Side-chain swaps in a minibinder against a putative tRNA methyltransferase

The target was a putative tRNA (cytidine(34)-2'-O)-methyltransferase from Planctomycetota, possibly a single domain of it: MADPYEPLLHVVLYQPEIPYNTGSVGRTCVAVGAKLWLVRPLGFQVDDHHLRRAGLDYWRHLAWEVVDDWAALGERLPLERAWMFTKYGDGGYLDASYARGDILVFGRESNGLPEELLANAQGRRLRIPTRPEVRSLNLSNSVAVAGYEALRQIGGGPV

The starting design was a 64-residue minibinder: DEDDEDDEPGPQSLLAAVLMVEVEDHPEATQDPEYRRAKAAYEARPNSLRANRRLLRAVEELMQ

In silico complex, binder last:
């Protein structure tokens, strides 16, 4: 279960567009002990009341919130230290040294993270390499790959 | 589908998506005939308010 005050990681979805991807990311976040952050605008409706009250197997264990924009997120998290996942990364996702409480940021399904955010993230832009036949992994797969590498580095992993 | 002519488009729902992800861990639920029909209707028209409500109702009944 993610500790909402002391999560292992923070996973940030910037303006996510496809609700199934976000649902699947939520499952991964529970599995690794991460808090999930959704930065508006979203491509889907969030019924927070029903989501929190439903007797869902995994989602009830998820620490998550929605914030209005990147600036609002920055009031909550030290974004100057966030890892920004992009195909234009300065290095590979294996090259980062992950620590507890680190922030992993993933972009929109259609066009990733905006150039303005990436311009301010020199040295913190990470790539998940793929063969040339695909442009990138699905959002939920990217979160799983990066999240489990961070977990591998930080702790002993799930026991 | 019998309801499509009156159906108004709406935004897709995170709740419906989360419920589908959860139900897929329950093999008994995934074989339920109404769930299968509701899921197919939702996947065909994810922005349909009627399809979203049908899926939500089907999942809620199975998870109670």
């Amino acid at each position: 279960m993610a500790d909402p005050y002391e999560p292992l990681l923070h996973v940030v979805l910037y303006q996510p567009e496809i609700p199934y991807n976000t649902g699947s990311v939520g499952r991964t976040c529970v599995a690794v002990g991460a808090k999930l952050w959704l930065v508006r605008p979203l491509g889907f409706q969030v019924d927070d009341h029903h989501l929190r009250r439903a007797g869902l197997d995994y989602w009830r264990h998820l620490a998550w919130e929605v914030v209005d924009d990147w600036a609002a997120l920055g009031e909550r998290l030290p974004l100057e230290r966030a890892w920004m996942f992009t195909k234009y990364g300065d290095g590979g996702y294996l090259d980062a040294s992950y620590a507890r409480g680190d922030i992993l940021v993933f972009g929109r399904e259609s066009n990733g993270l905006p150039e303005e955010l990436l311009a301010n993230a020199q040295g913190r832009r990470l790539r998940i390499p793929t063969r040339p036949e695909v442009r990138s992994l699905n959002l939920s797969n990217s979160v799983a790959v990066a999240g489990y590498e961070a977990l591998r580095q930080i702790g002993g992993g799930p026991v | 589908d019998e309801d499509d002519e009156d159906d108004e488009p709406g935004p897709q729902s995170l709740l419906a998506a989360v419920l589908m992800v959860e139900v897929e861990d329950h093999p008994e639920a995934t074989q339920d005939p109404e769930y299968r029909r509701a899921k197919a209707a939702y996947e065909a028209r994810p922005n349909s308010l009627r399809a979203n409500r049908r899926l939500l109702r089907a999942v809620e009944e199975l998870m109670q």

The site on the target comprised helical residues P19, Y20, T22, G23, S24, R27, H50, L51, A54, Y58 and W59, strand residue L38, and loop residues G43 to V46 and G55 to D57. The binder met it with its first helix and the loops on either side. All structures and effects on binding described here were computed from modelled complexes, and none was measured. Each mutant was compared with the parent, meaning the best design up to that point.

The first mutant was L14S. Binder L14, in the first helix, lay against target T22, F44, V46, L51 and W59, and formed a backbone hydrogen bond with target Q45. The swap was predicted to impair binding. The mutant could not be placed reliably, probably because serine is too small and polar to fill this largely hydrophobic pocket.

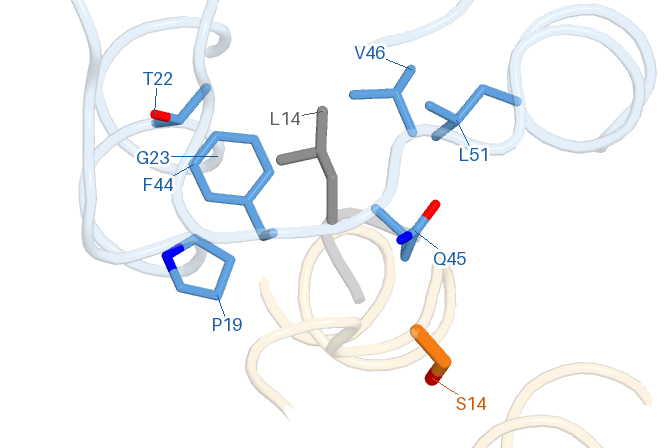
L14S laid onto the parent's pose near target T22, F44, V46 and L51, with the old side chain in gray, the new one in orange and target residues in blue. Only one of the repeated predictions is pictured each time, with dashes for its possible hydrogen bonds; only those that persist from model to model count as bonds in the text.

L15I changed the next residue of the helix, which rested against target H50 and L51. This mutant scored about level with the parent and was not kept. Its pose was uncertain, so the tie was weak evidence that isoleucine could make the same contacts.

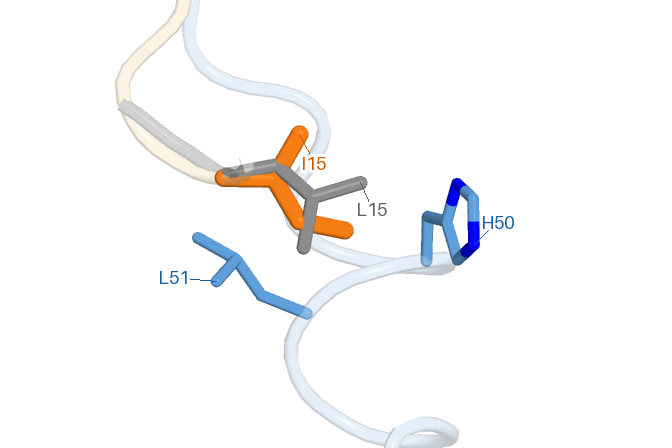
L15I beside target H50 and L51.

In the third helix, Y42R replaced a tyrosine that only grazed target P19. Predicted binding was essentially unchanged, and the parent was retained. The arginine lay against target Y20, a peripheral contact that seemed to add little.

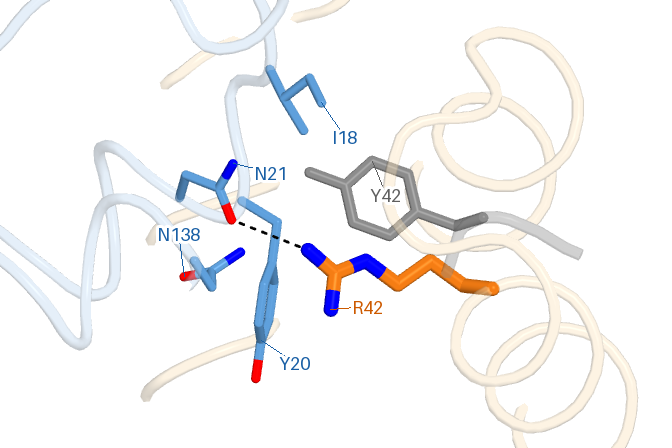
Y42R, with the old binder laid onto the new pose, near target I18, Y20, N21 and N138.

M63R altered a methionine in the fourth helix that had no consistent contact with the target. The swap was predicted to improve binding and was carried forward. The arginine formed hydrogen bonds to the backbone of target A54 and G55. Its long side chain ends in a group of hydrogen-bond donors well suited to exposed carbonyl oxygens, which likely explains the gain.

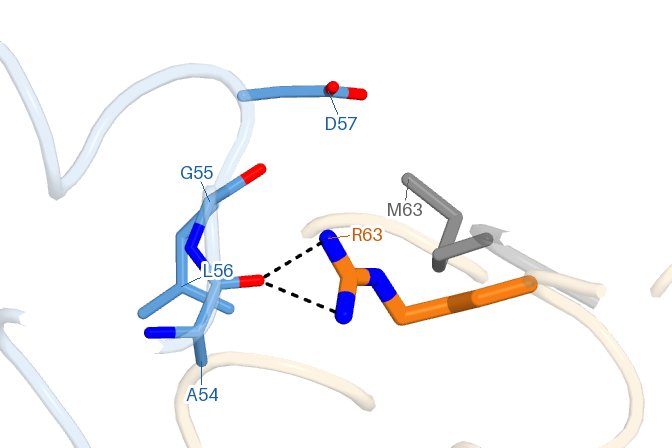
M63R near target A54, G55, L56 and D57.

L14Y put an aromatic ring in place of the leucine lying among target T22, F44, V46, L51 and W59. It scored far below the parent. No dependable pose emerged, but tyrosine was plausibly too bulky and rigid for the pocket, and its hydroxyl would have been costly to bury.

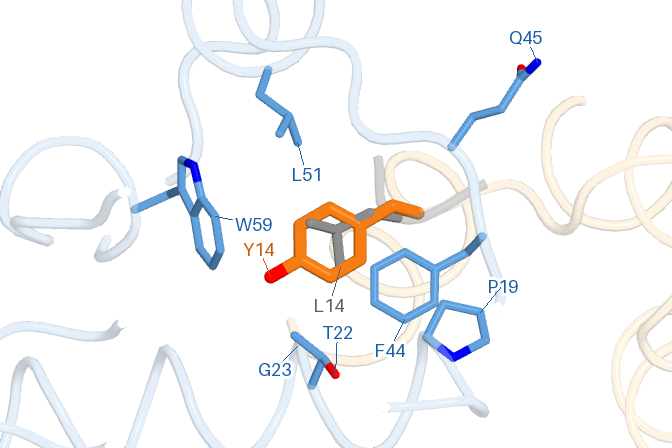
L14Y among target P19, T22, F44, L51 and W59.

L14N exchanged the same pocket leucine for an amide of similar size. A large destabilization of the complex was predicted, and the binder's placement was again unresolved. Together with serine and tyrosine, asparagine suggested that the pocket needed both the shape and the nonpolar surface of leucine.

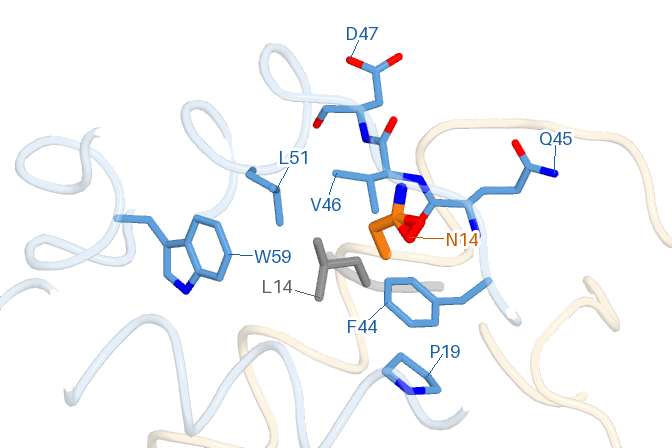
L14N near target F44, Q45, V46, L51 and W59.

E22R reversed a charge in the first helix. Binder E22 touched target L56 and D57 and hydrogen-bonded to the D57 backbone, although this brought two acidic side chains close together. The swap was predicted to impair binding severely, and it left no trustworthy pose. Arginine cannot accept a hydrogen bond from a backbone amide, and that loss may have outweighed any attraction to the aspartate.

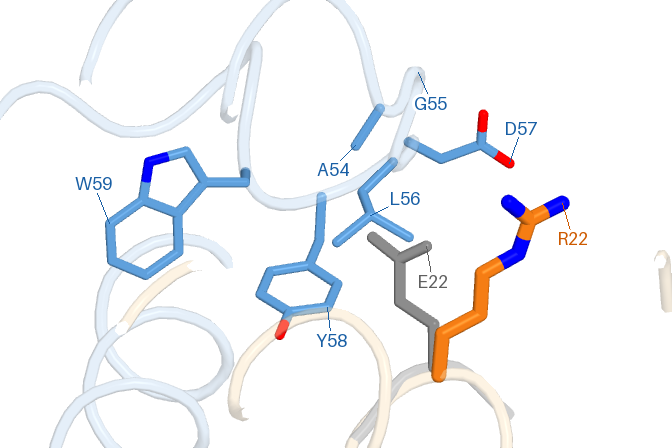
E22R near target G55, L56, D57 and Y58.

L19K placed a charged residue where a leucine of the first helix leaned against target L56. The mutant scored below the parent. Lysine still reached target L56, so the contacts alone did not explain the drop, though its flexible, charged chain may have covered the target leucine less well.

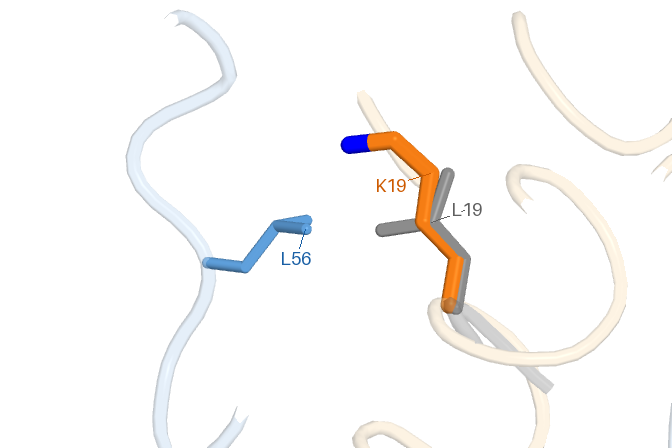
L19K next to target L56.

Y42I was another swap of the tyrosine that brushed target P19. No appreciable change in binding was predicted, and it was not adopted. Isoleucine made no lasting contact with the target. As with arginine, the outcome suggested that this position contributed little.

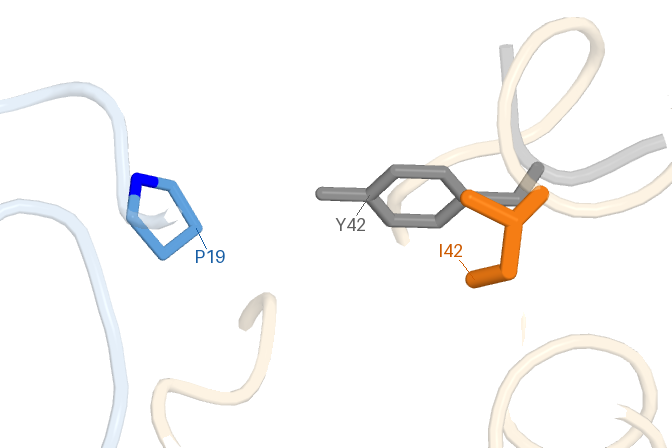
Y42I near target P19.

E22N substituted a shorter, neutral side chain for the glutamate that touched target L56 and bonded to the D57 backbone. This was predicted to destabilize the complex. Asparagine stayed against target D57 but lost both the hydrogen bond and the L56 contact, probably for lack of reach.

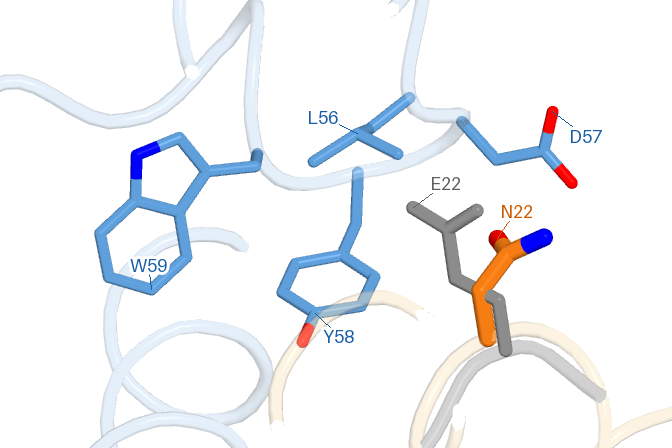
N22 of the E22N mutant near target L56, D57, Y58 and W59.

V18Q changed a valine of the first helix that sat against target W59 in this parent. It fell far below the parent in score. The pose was too uncertain to interpret, but a longer, polar side chain would be a poor match for a snug hydrophobic position beside tryptophan.

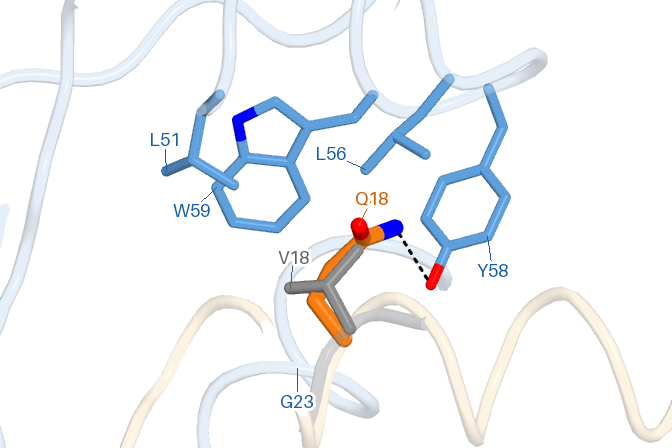
V18Q among target L51, L56, Y58 and W59.

L15M replaced the leucine that now contacted target H50, L51 and L56. The prediction was for impaired binding. Methionine retained target H50 and L51 but not L56. Elsewhere, binder E22 gained a hydrogen bond to the target Y58 backbone, and binder V21 lost touch with target G23. An unbranched side chain may have seated the helix less well.

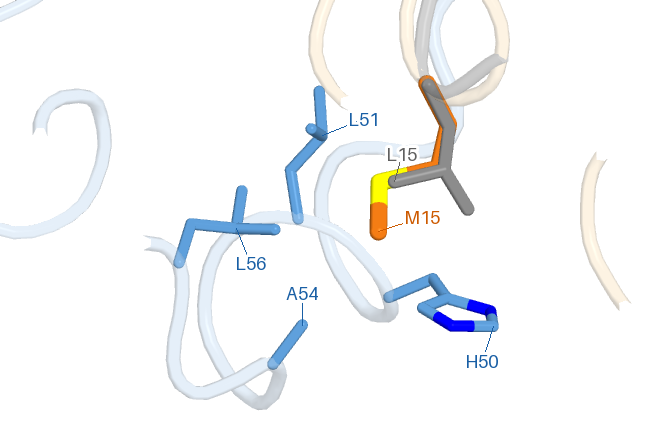
L15M near target H50, L51, A54 and L56.

E22Y introduced a ring at the glutamate that met target L56 and the D57 backbone. This mutant scored below the parent. Tyrosine touched target D57 without the hydrogen bond, and binder R63 lost its bond to target G55. Binder L14 gained contact with target P19, and binder V18 a backbone hydrogen bond to target Y58, but these apparently did not compensate.

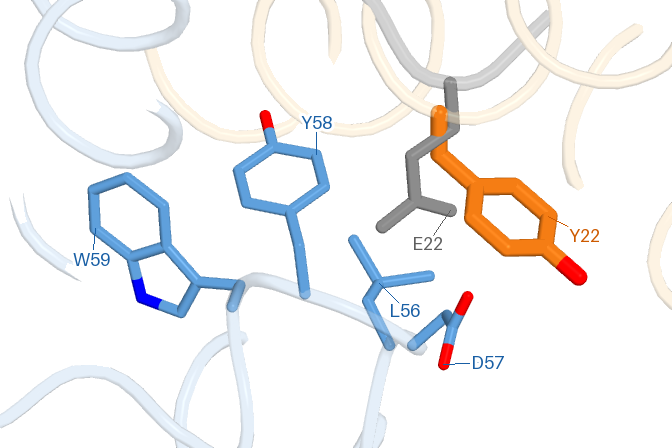
E22Y near target L56, D57, Y58 and W59.

Q12E added a negative charge in the loop before the first helix, where the glutamine touched target P19 and paired with target Q45 backbone to backbone. The complex was predicted to be destabilized. Both interactions survived and binder V18 gained contact with target Y58, so the contacts offered no explanation. Repulsion from nearby target E17 was one possibility.

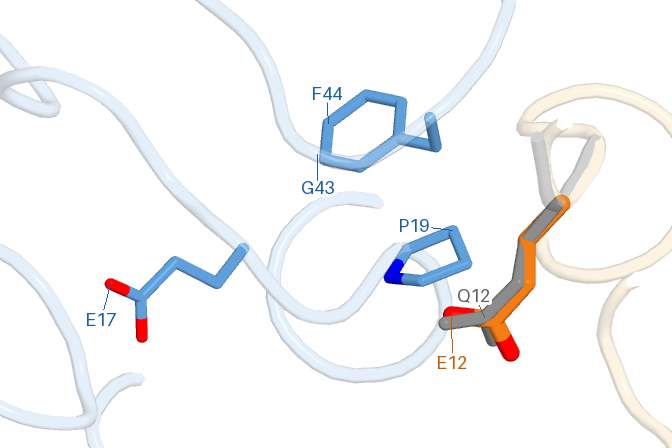
Q12E near target E17, P19, G43 and F44.

H26W enlarged a residue in the loop after the first helix. The histidine had hydrogen-bonded to target D57 in the starting design but had no persistent target contact in this parent. The mutant scored above the parent and replaced it. Tryptophan also lacked a persistent contact, but the neighboring interface shifted. Binder V18 gained target Y58, and binder V21 gained target S24 and a backbone hydrogen bond to target R27. Meanwhile, binder E22 lost target L56, and binder D25 lost its salt bridge to target R27. The benefit was probably indirect, perhaps through a change in how the helix sat.

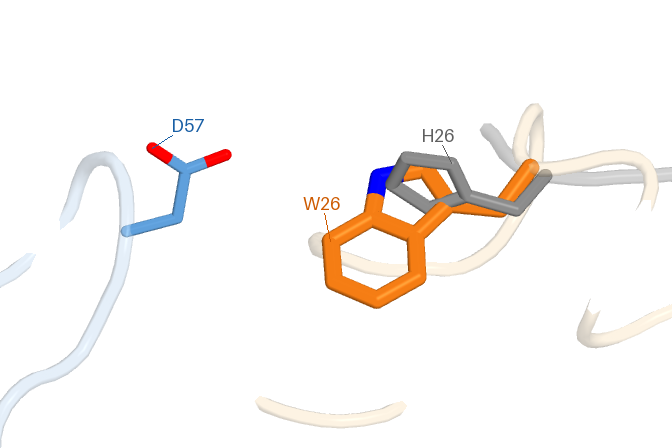
H26W near target D57.

In the new parent, E22M replaced a glutamate that touched target D57 and Y58 and still bonded to the D57 backbone. The swap was predicted to impair binding. Methionine kept only the D57 contact, although the salt bridge from binder D25 to target R27 returned. Like asparagine and tyrosine, it removed the clash of charges but forfeited the hydrogen bond, which appeared to matter more.

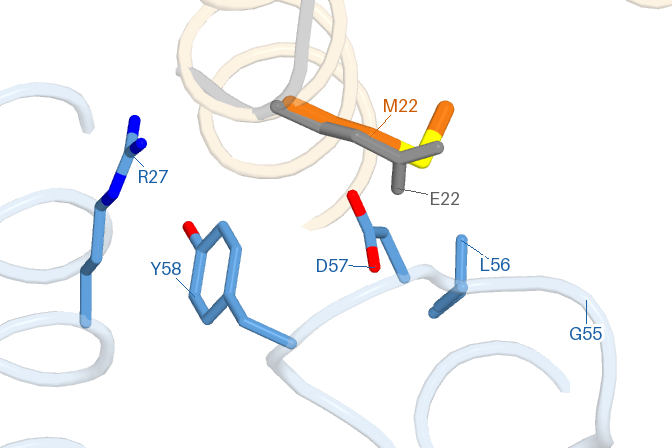
E22M near target R27, L56, D57 and Y58.

Q31G removed a side chain in the second helix that did not regularly meet the target. The score was about the same as the parent's, and the swap was dropped. Glycine made no regular contact either, consistent with a position outside the interface.

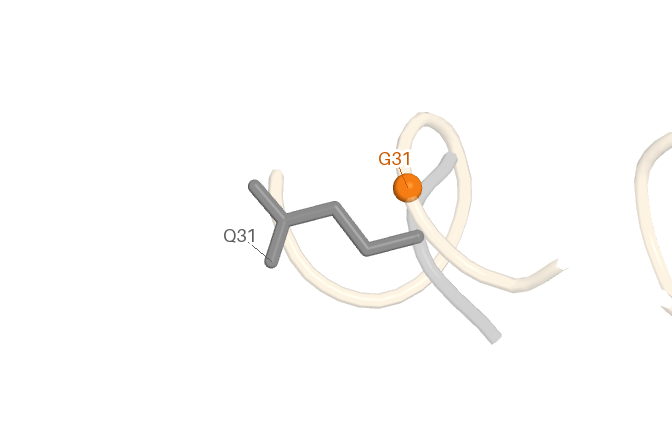
Q31G, with no target residue close enough to be drawn.

L56E changed the binder's own L56, a fourth-helix residue with no sustained target contact. It was predicted to stabilize the complex and joined the parent. The glutamate formed a hydrogen bond with target H50. A carboxylate is a good acceptor for an imidazole N-H, so the swap likely gave this helix another polar anchor alongside binder R63.

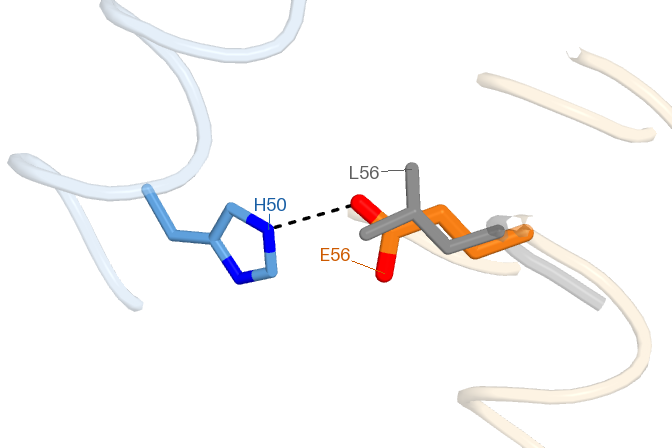
Binder swap L56E beside target H50.

N47P altered the loop between the third and fourth helices, where the asparagine had no stable contact with the target. Improved binding was predicted, and the swap was kept. Proline did not engage the target either, but binder P11 gained contact with target F44, and binder S13 with target Q45. Proline may have stiffened the loop, though the link to those new contacts was unclear.

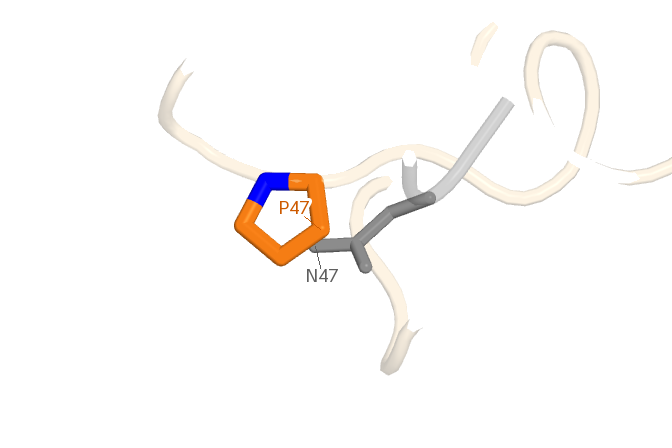
N47P, with no target residue near enough to be shown.

The best design overall was H26W+N47P+L56E+M63R, which scored far above the starting design and had a confidently predicted interface. In its model, the bond from binder R63 to target G55 and the salt bridge from binder D25 to target R27 were present, whereas the bond from binder E56 to target H50 was no longer consistently seen.

Its sequence was: DEDDEDDEPGPQSLLAAVLMVEVEDWPEATQDPEYRRAKAAYEARPPSLRANRRLERAVEELRQ

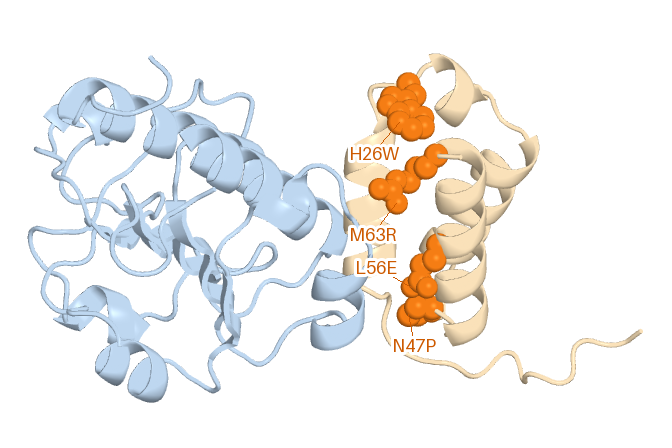
The whole final complex, with the target in pale blue, the binder in pale orange and the side chains that differ from the start as orange spheres.

Overall, the predictions favored a binder whose first helix presented aliphatic side chains to the target's hydrophobic patch. They favored leucine at binder position 14 for the pocket formed by target T22, F44, V46, L51 and W59, and valine at 18 against target W59. Leucines were preferred at 15 and 19, beside target H50, L51 and L56, although isoleucine at 15 gave an uncertain tie. Around this core, they favored neutral glutamine at binder 12, glutamate at 22 to bond to the target D57 backbone, arginine at 63 for the backbone around target G55 and, less securely, glutamate at 56 near target H50. Tryptophan at binder 26 and proline at 47 seemed to help indirectly, while the swaps at 31 and 42 made little difference. The predictions argued against polar or oversized residues in the hydrophobic core, methionine at 15, an acid at 12, and giving up the hydrogen bond at 22 to relieve an apparent clash of charges.